User: The target is an unannotated protein from an Actinomycetota bacterium: MNADLVAAAIGGALRADSVIFLTDVDGIYRKWPDKSSIIDEISVEDLKSIENSFTDGMIPKVKAAINAIDSGAFSVRITNGTKLDAVLDALDNRGGTVVVA
The starting nanobody, numbered sequentially, is: QVQLQESGGGLVQPGGSLRLSCAASGRSFRLFAMGWFRQAPGKGREFVASISASGSNTDYTDSVKGRFTISRDNAKNTMYLQMNNLKPEDTATYYCARSIVIFVGGDVLEILHWGQGTQVTVSS

In silico complex, binder last:
Amino acid sequence: MNADLVAAAIGGALRADSVIFLTDVDGIYRKWPDKSSIIDEISVEDLKSIENSFTDGMIPKVKAAINAIDSGAFSVRITNGTKLDAVLDALDNRGGTVVVA
Amino acid sequence: QVQLQESGGGLVQPGGSLRLSCAASGRSFRLFAMGWFRQAPGKGREFVASISASGSNTDYTDSVKGRFTISRDNAKNTMYLQMNNLKPEDTATYYCARSIVIFVGGDVLEILHWGQGTQVTVSS
């Protein structure tokens, strides 16, 4: 499976709206470490509304996703950068947790 | 995996119009900023126009402002470039593109995905 990966000088014009954070977890967990609690997709508004319910290692991931959206991203995907299949899935707009503006 | 397909190119006289389409799967299109680039023979690929994921923000290179209009229909997973008042200088292969930024540790990687291109020829 190949992605056409180009480290291009974007002429400054395609301001990327989609951000992938490669982290050490498979996604944002509602209840660590229960894998069934991984959020598939959530609006930034909903994520902010439950922000205070996260603990430990999830806190910085949640804050980073919210900050990226507030800084202009349209979507942020959190996935496990230590797993090749998770990285390939993210490039194909799948897997992990996606937070949407 | 990423599948972007341009269409709508052709031969047109100066002053004419063409509308290019870039069709994608929902996975390839949803949530992404998109754009058009062009490449004339013997030249590098140059930016033409961009549109944000929501469709609310657009940008154009100076030489096409007022003549070209980028748009998108998110329900149809399709981006368009309406090209009016075409000039011989617009002759090129036109590519649609999609961009992603990846953060890993302290590093940033930007990735563009390209379609196969569609030829536009403006000739008397």
């Amino acid at each position: 499976m190949n992605a056409d990966l180009v480290a291009a000088a974007i002429g400054g014009a395609l301001r990327a709206d989609s951000v992938i954070f490669l982290t050490d977890v498979d996604g944002i967990y509602r209840k660590w470490p229960d894998k069934s609690s991984i959020i598939d997709e959530i609006s930034v508004e909903d994520l902010k509304s439950i922000e205070n319910s996260f603990t430990d290692g999830m806190i910085p991931k949640v804050k980073a996703a919210i900050n990226a959206i507030d800084s202009g991203a349209f979507s942020v995907r959190i996935t496990n950068g230590t797993k090749l299949d998770a990285v390939l899935d993210a490039l194909d707009n799948r897997g992990g947790t996606v937070v949407v503006a | 995996q990423v599948q972007l397909q341009e269409s709508g190119g052709g031969l047109v006289q100066p002053g004419g119009s063409l509308r290019l389409s870039c069709a994608a799967s929902g996975r390839s299109f949803r949530l992404f900023a998109m754009g058009w680039f062009r490449q004339a023979p013997g030249k590098g690929r140059e930016f033409v126009a961009s549109i944000s994921a929501s469709g609310s923000n657009t940008d154009y290179t100076d030489s096409v402002k007022g003549r070209f209009t980028i748009s998108r229909d998110n329900a149809k997973n399709t981006m368009y470039l309406q090209m009016n008042n075409l000039k011989p200088e617009d002759t090129a292969t036109y590519y649609c593109a999609r961009s992603i930024v990846i953060f890993v540790g302290g590093d940033v990687l930007e990735i563009l995905h390209w379609g196969q291109g569609t030829q536009v020829t403006v000739s008397s």

Reply: Every structure and binding outcome here is a model's prediction, not a measurement.

User: The first round is Phe32Met/Phe103Tyr/Leu112Met. Binder Phe32 touches target Ser18 and Asn93, Phe103 touches target Phe21, and Leu112 target Leu14. Weaker binding, or stronger?

Reply: Weaker, the model says, so the start remains the running best. Tyr103 adds target Met1, Leu5 and Val6, but Met32 only grazes its partners, which may outweigh that gain.

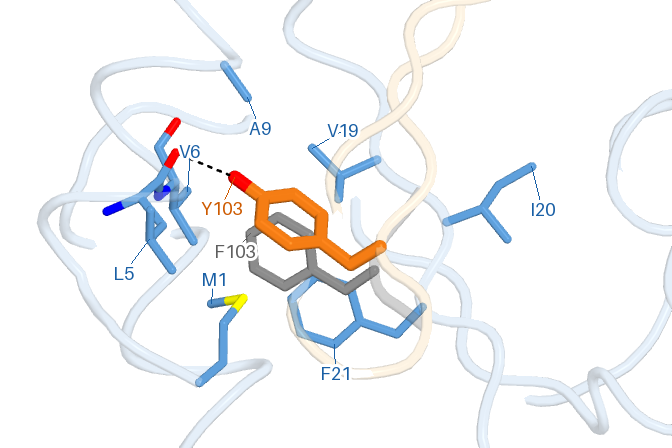
Phe103Tyr, old side chain gray and new orange, with target residues including Leu5 and Phe21 in blue. Throughout, dashed lines are the polar contacts of just the one model drawn; some don't hold up in repeat predictions, and the text doesn't count them.

User: Binder Arg30 forms a salt bridge with target Glu41, and Val104 touches target Leu22. Does Arg30Thr/Val104Met hurt?

Reply: No, it's predicted to be essentially neutral, and isn't kept. Met104 still meets Leu22, and the lost salt bridge seems dispensable.

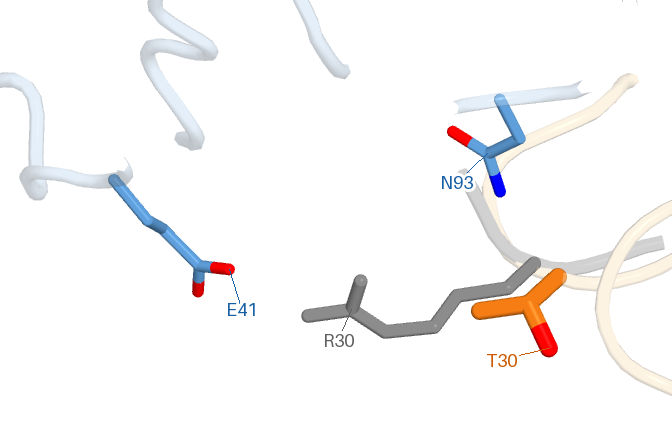
Arg30Thr with target Glu41 and Asn93.

User: Binder Ala33 touches target Asp17, Ser99 meets target Leu14 and Ala16, and Ile111 grazes target Leu91. Is Ala33Val/Ser99Thr/Ile111Phe an improvement or a liability?

Reply: A large predicted liability, with no reliable binding arrangement. Branching at 33 or 99 may crowd the target's loop.

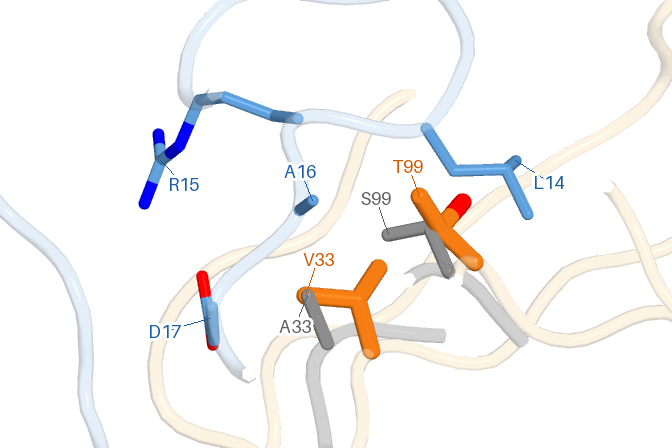
Ala33Val/Ser99Thr with target Leu14 through Asp17.

User: Binder Phe103 touches target Phe21 and hydrogen-bonds backbone to backbone with target Ile20 and Leu22. Glu110 skims target Leu14 and Ala16. How does Phe103Ile/Glu110Gly change binding?

Reply: It boosts predicted binding and becomes the running best. Ile103 keeps those contacts and adds target Leu5 and Val19, while binder Ser99 bonds to target Arg15's backbone. Isoleucine suits a paired strand, though removing a charge near nonpolar residues could also help.

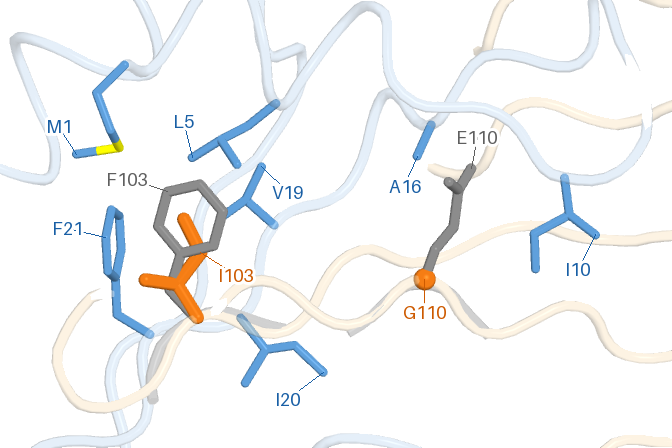
Phe103Ile/Glu110Gly with target Leu5, Ile10, Val19 and Phe21.

User: Binder Ser52 grazes target Asp17, and Asp59 grazes target Ala13. Would Ser52Tyr/Asp59Arg bind weaker than the running best, or stronger?

Reply: Weaker, by prediction. Both new residues reach target Arg15, which may repel Arg59, and binder Ala33 and Ala53 stop packing against Asp17.

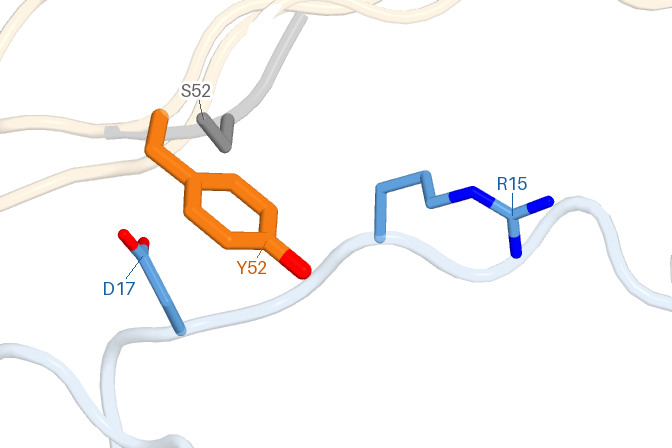
Ser52Tyr with target Arg15 and Asp17.

User: Binder Ser28 has no steady partner, Asp59 grazes target Ala13, and Val108 touches target Leu5. Does Ser28Gly/Asp59Glu/Val108Met hurt?

Reply: No, it's predicted to help, and becomes the running best. Met108 stays against Leu5, while Gly28 and Glu59 make no lasting contact. Target Asp92 trades a salt bridge with binder Arg27 for a hydrogen bond with binder Val2. The contacts don't clearly explain the gain.

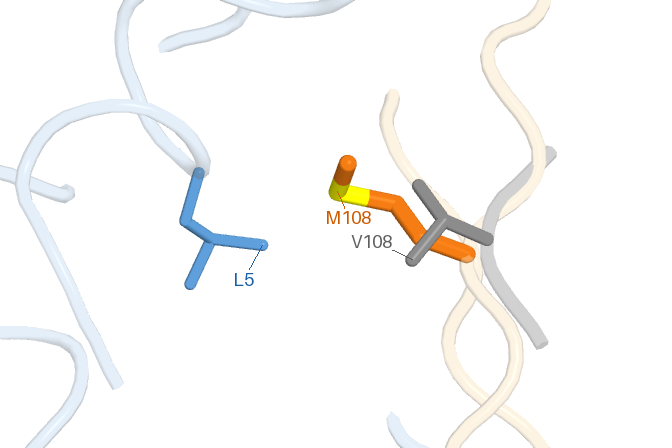
Val108Met with target Leu5.

User: Binder Ile100 and Ile102 rest on target Ile20, the latter also on target Leu22. Is Ile100Val/Ile102Gly an improvement or a liability?

Reply: A severe liability in the model, which can't place the binder confidently. Trimming both side chains probably strips away central hydrophobic packing.

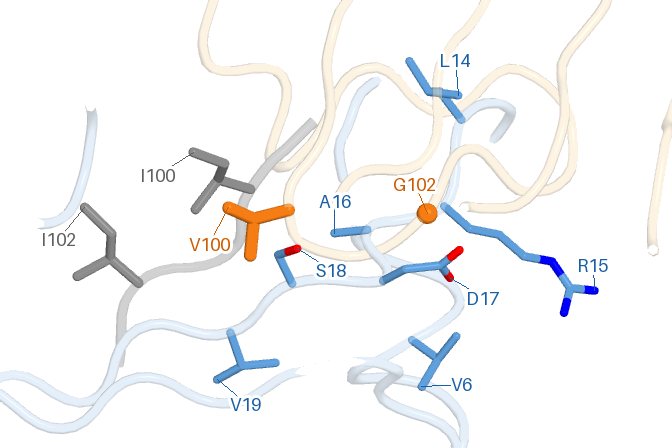
Ile100Val/Ile102Gly laid onto the earlier pose, with target Ser18 and Val19.

User: Binder Val101 touches target Ala16, and Gly110 skims target Ile10. What does Val101Ile/Gly110Met do?

Reply: It erodes predicted binding. Ile101 adds target Val19 and Met110 reaches target Ala9, but binder Leu31 loses its bond to target Ser18, and Leu112 leaves target Leu14. The bulk may displace neighbors.

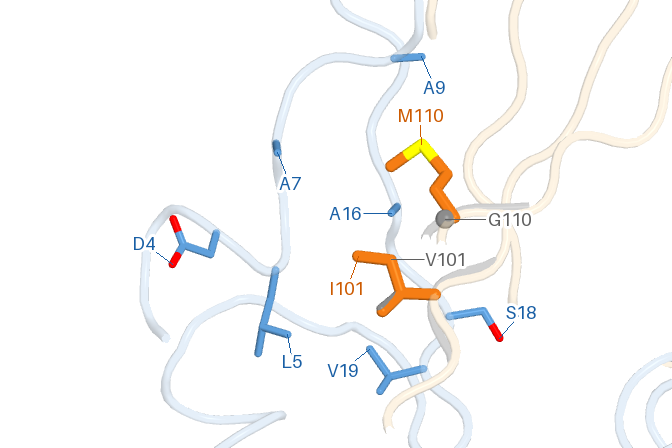
Val101Ile/Gly110Met with target Ala9, Ala16 and Val19.

User: Binder Gly26 has no steady partner, and Phe32 lies against target Ser18 and Asn93. Is Gly26Asp/Phe32Leu weaker or stronger?

Reply: Weaker, as modelled. Asp26 sits beside target Asp92, Leu32 makes only glancing contact, and three hydrogen bonds disappear. Charge repulsion and the missing ring could both contribute.

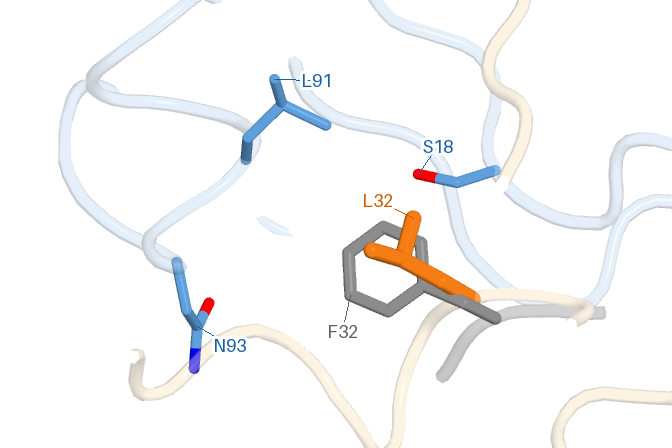
Phe32Leu with target Ser18, Leu91 and Asn93.

User: Binder Leu31 touches target Phe74, Ser75 and Val100; Ala53 meets target Asp17 and Phe74; Ala97 grazes target Leu14. Does Leu31Val/Ala53Pro/Ala97Pro hurt?

Reply: Yes, predicted binding suffers badly, and no dependable complex emerges. Proline lacks a backbone NH, so it may break position 53's hydrogen bond to Asp17 or distort the loops.

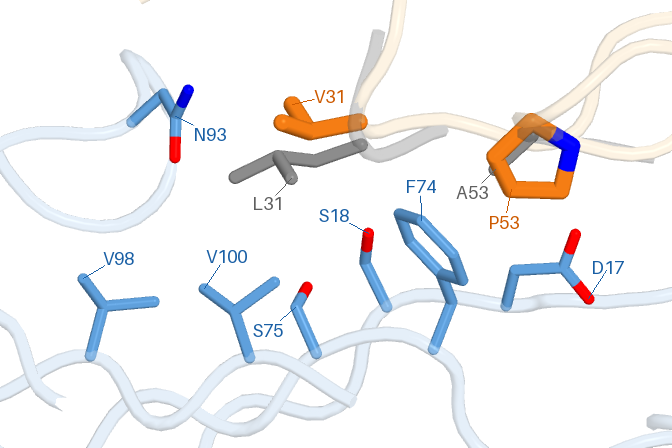
Leu31Val/Ala53Pro laid onto the earlier pose, with target Asp17 and Phe74.

User: Binder Arg30 pairs with target Glu41, and Ala33 touches target Asp17. Is Arg30Ser/Ala33Pro an improvement or a liability?

Reply: A major predicted liability, leaving the binder's placement uncertain. Since an earlier round tolerates losing Arg30, backbone strain from Pro33 is the likelier cause.

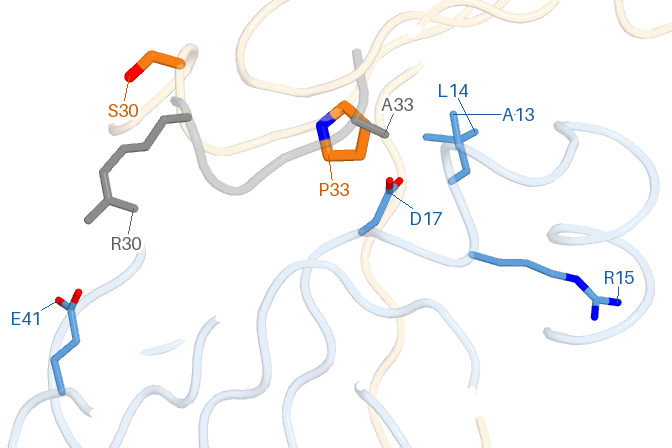
Arg30Ser/Ala33Pro with target Asp17 and Glu41.

User: Binder Arg27 touches target Arg94, Ser54 skims target Phe74, and Leu112 covers target Ile10 and Leu14. How does Arg27Ile/Ser54Arg/Leu112Pro change binding?

Reply: It sharply erodes predicted binding, although Ile27 and Arg54 hydrogen-bond to target Asn93 and Ala101, respectively. Pro112 loses Leu14 and may bend CDR3, the binder's long third loop.

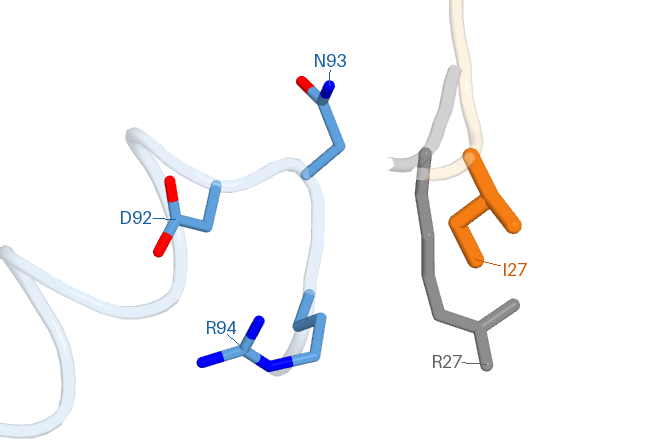
Arg27Ile with target Asp92, Asn93 and Arg94.

User: Binder Gly28 lacks steady contacts, Arg30 pairs with target Glu41, and Ile102 touches target Ile20 and Leu22. Is Gly28Gln/Arg30Lys/Ile102Val weaker or stronger?

Reply: Far weaker, by prediction. Gln28 bonds to target Asn93, Lys30 loses the salt bridge, and Val102 keeps both partners. Valine may fill the space less well, but the contacts don't explain so large a drop.

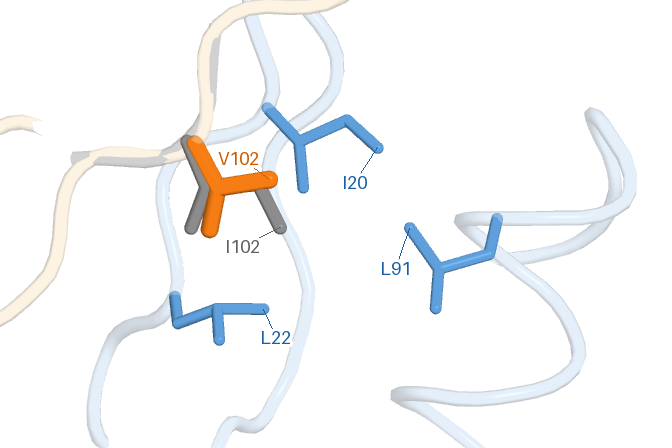
Ile102Val with target Ile20, Leu22 and Leu91.

User: Binder Phe32 meets target Ser18 and Asn93, and Ile102 meets target Ile20 and Leu22. Does Phe32Gly/Ile102Ser hurt?

Reply: Yes, modelled binding suffers greatly. The binder docks differently, with Gly32 disengaged and Ser102 on target Ser36, probably because two hydrophobic anchors are gone.

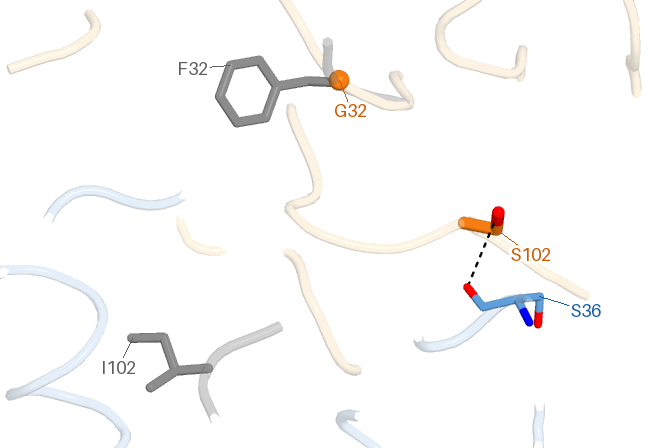
Phe32Gly/Ile102Ser with target Ser36, the old binder laid onto the new pose.

User: Binder Leu31 nestles among target Phe74, Ser75 and Val100, and Gly110 skims target Ile10. Is Leu31Ile/Gly110Val an improvement or a liability?

Reply: A large predicted liability. Ile31 swaps Val100 for target Asn93, which binder Phe32 releases, and Val110 meets target Ala9. Leucine's shape may matter, as may space at 110.

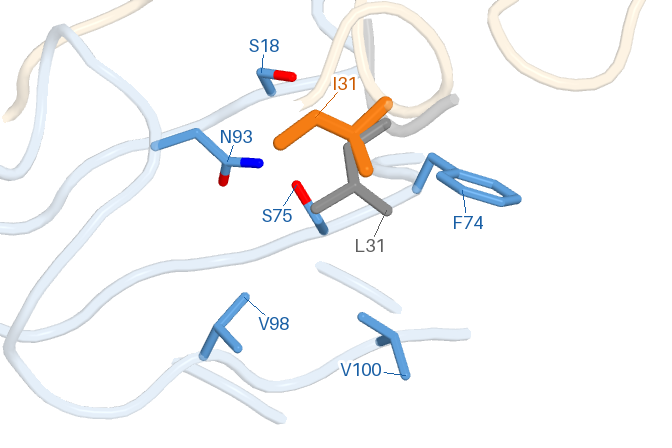
Leu31Ile with target Phe74, Asn93 and Val100.

User: Binder Phe32 touches target Ser18 and Asn93, and Val101 touches target Ala16. What does Phe32Leu/Val101Thr do?

Reply: It greatly erodes predicted binding. Leu32 only brushes its partners, Thr101 keeps its backbone bonds but loses Ala16, and binder Ile102 leaves target Ile20. Strand pairing apparently needs nonpolar packing around it.

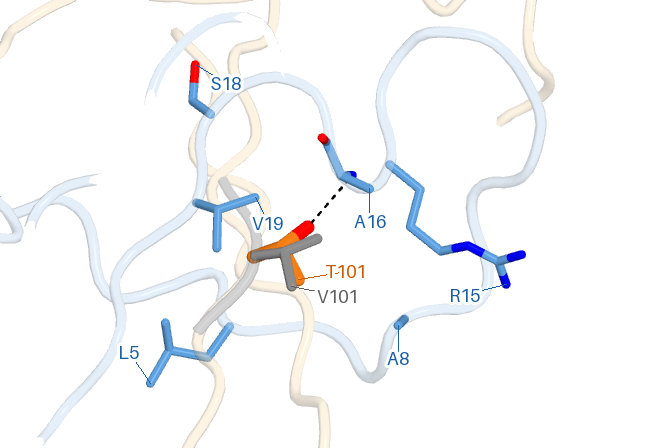
Val101Thr with target Ala16 and Ser18.

User: Binder Leu31 touches target Phe74, Ser75 and Val100; Ile100 meets target Ile20; Gly110 skims target Ile10. Is Leu31Thr/Ile100Leu/Gly110Ser weaker or stronger?

Reply: Weaker, the model says. Thr31 loses target Val100, Leu100 shifts to target Ser18 and Leu91, and Ser110 grazes target Val6 and Ala9. Poorer hydrophobic fit is a plausible cause.

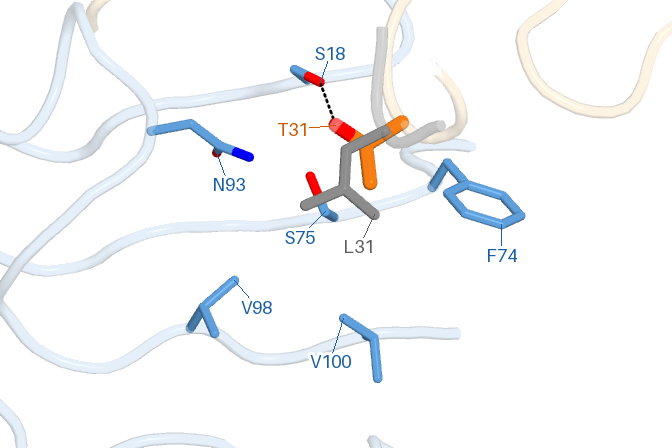
Leu31Thr with target Phe74, Ser75 and Val100.

User: Binder Ser50 grazes target Ala13 and Leu14, and Leu112 covers target Ile10 and Leu14. Does Ser50His/Leu112Gln hurt?

Reply: Yes, predicted binding suffers. His50 reaches target Leu14 and Arg15, while Gln112 touches Ala13 and bonds to Leu14's backbone. These polar side chains probably can't replace leucine's packing.

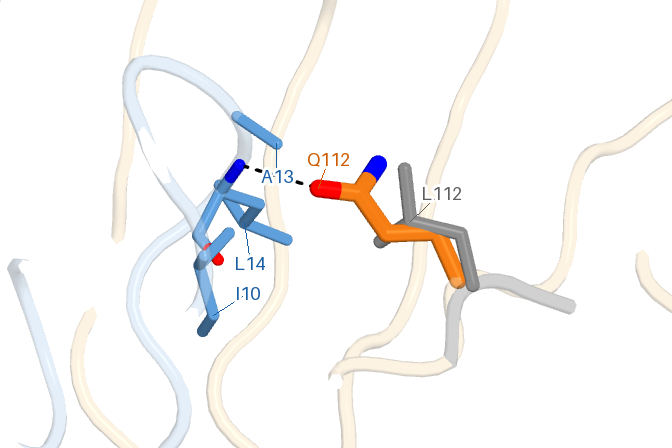
Leu112Gln with target Ile10, Ala13 and Leu14.

User: Which design is best overall?

Reply: The one carrying Phe103Ile/Glu110Gly and Ser28Gly/Asp59Glu/Val108Met, predicted to bind far better than the start: QVQLQESGGGLVQPGGSLRLSCAASGRGFRLFAMGWFRQAPGKGREFVASISASGSNTEYTDSVKGRFTISRDNAKNTMYLQMNNLKPEDTATYYCARSIVIIVGGDMLGILHWGQGTQVTVSS

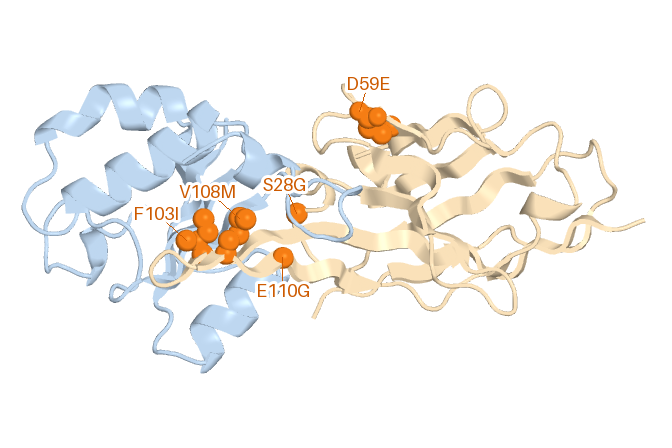
The final complex, target pale blue and binder pale orange, with changed side chains as orange spheres.

User: What does this target want from a binder?

Reply: The predictions favor a hydrophobic CDR3 strand, with binder Val101 and Ile103 bonded to the backbone of target Ser18, Ile20 and Leu22, and isoleucines at 100 and 102 packed alongside. Around it, they favor leucine at binder 31 against target Phe74 and Val100, phenylalanine at 32 against target Ser18 and Asn93, a nonpolar residue at 108 against target Leu5, and leucine at 112 against target Ile10 and Leu14. Binder positions 33, 53 and 110 fare best small, while Arg30's salt bridge seems optional.

They disfavor shrinking the hydrophobic anchors or making them polar, putting prolines in the binding loops, and adding like charges beside target Arg15 or Asp92. Because every round combines mutations, each single-position preference is an inference.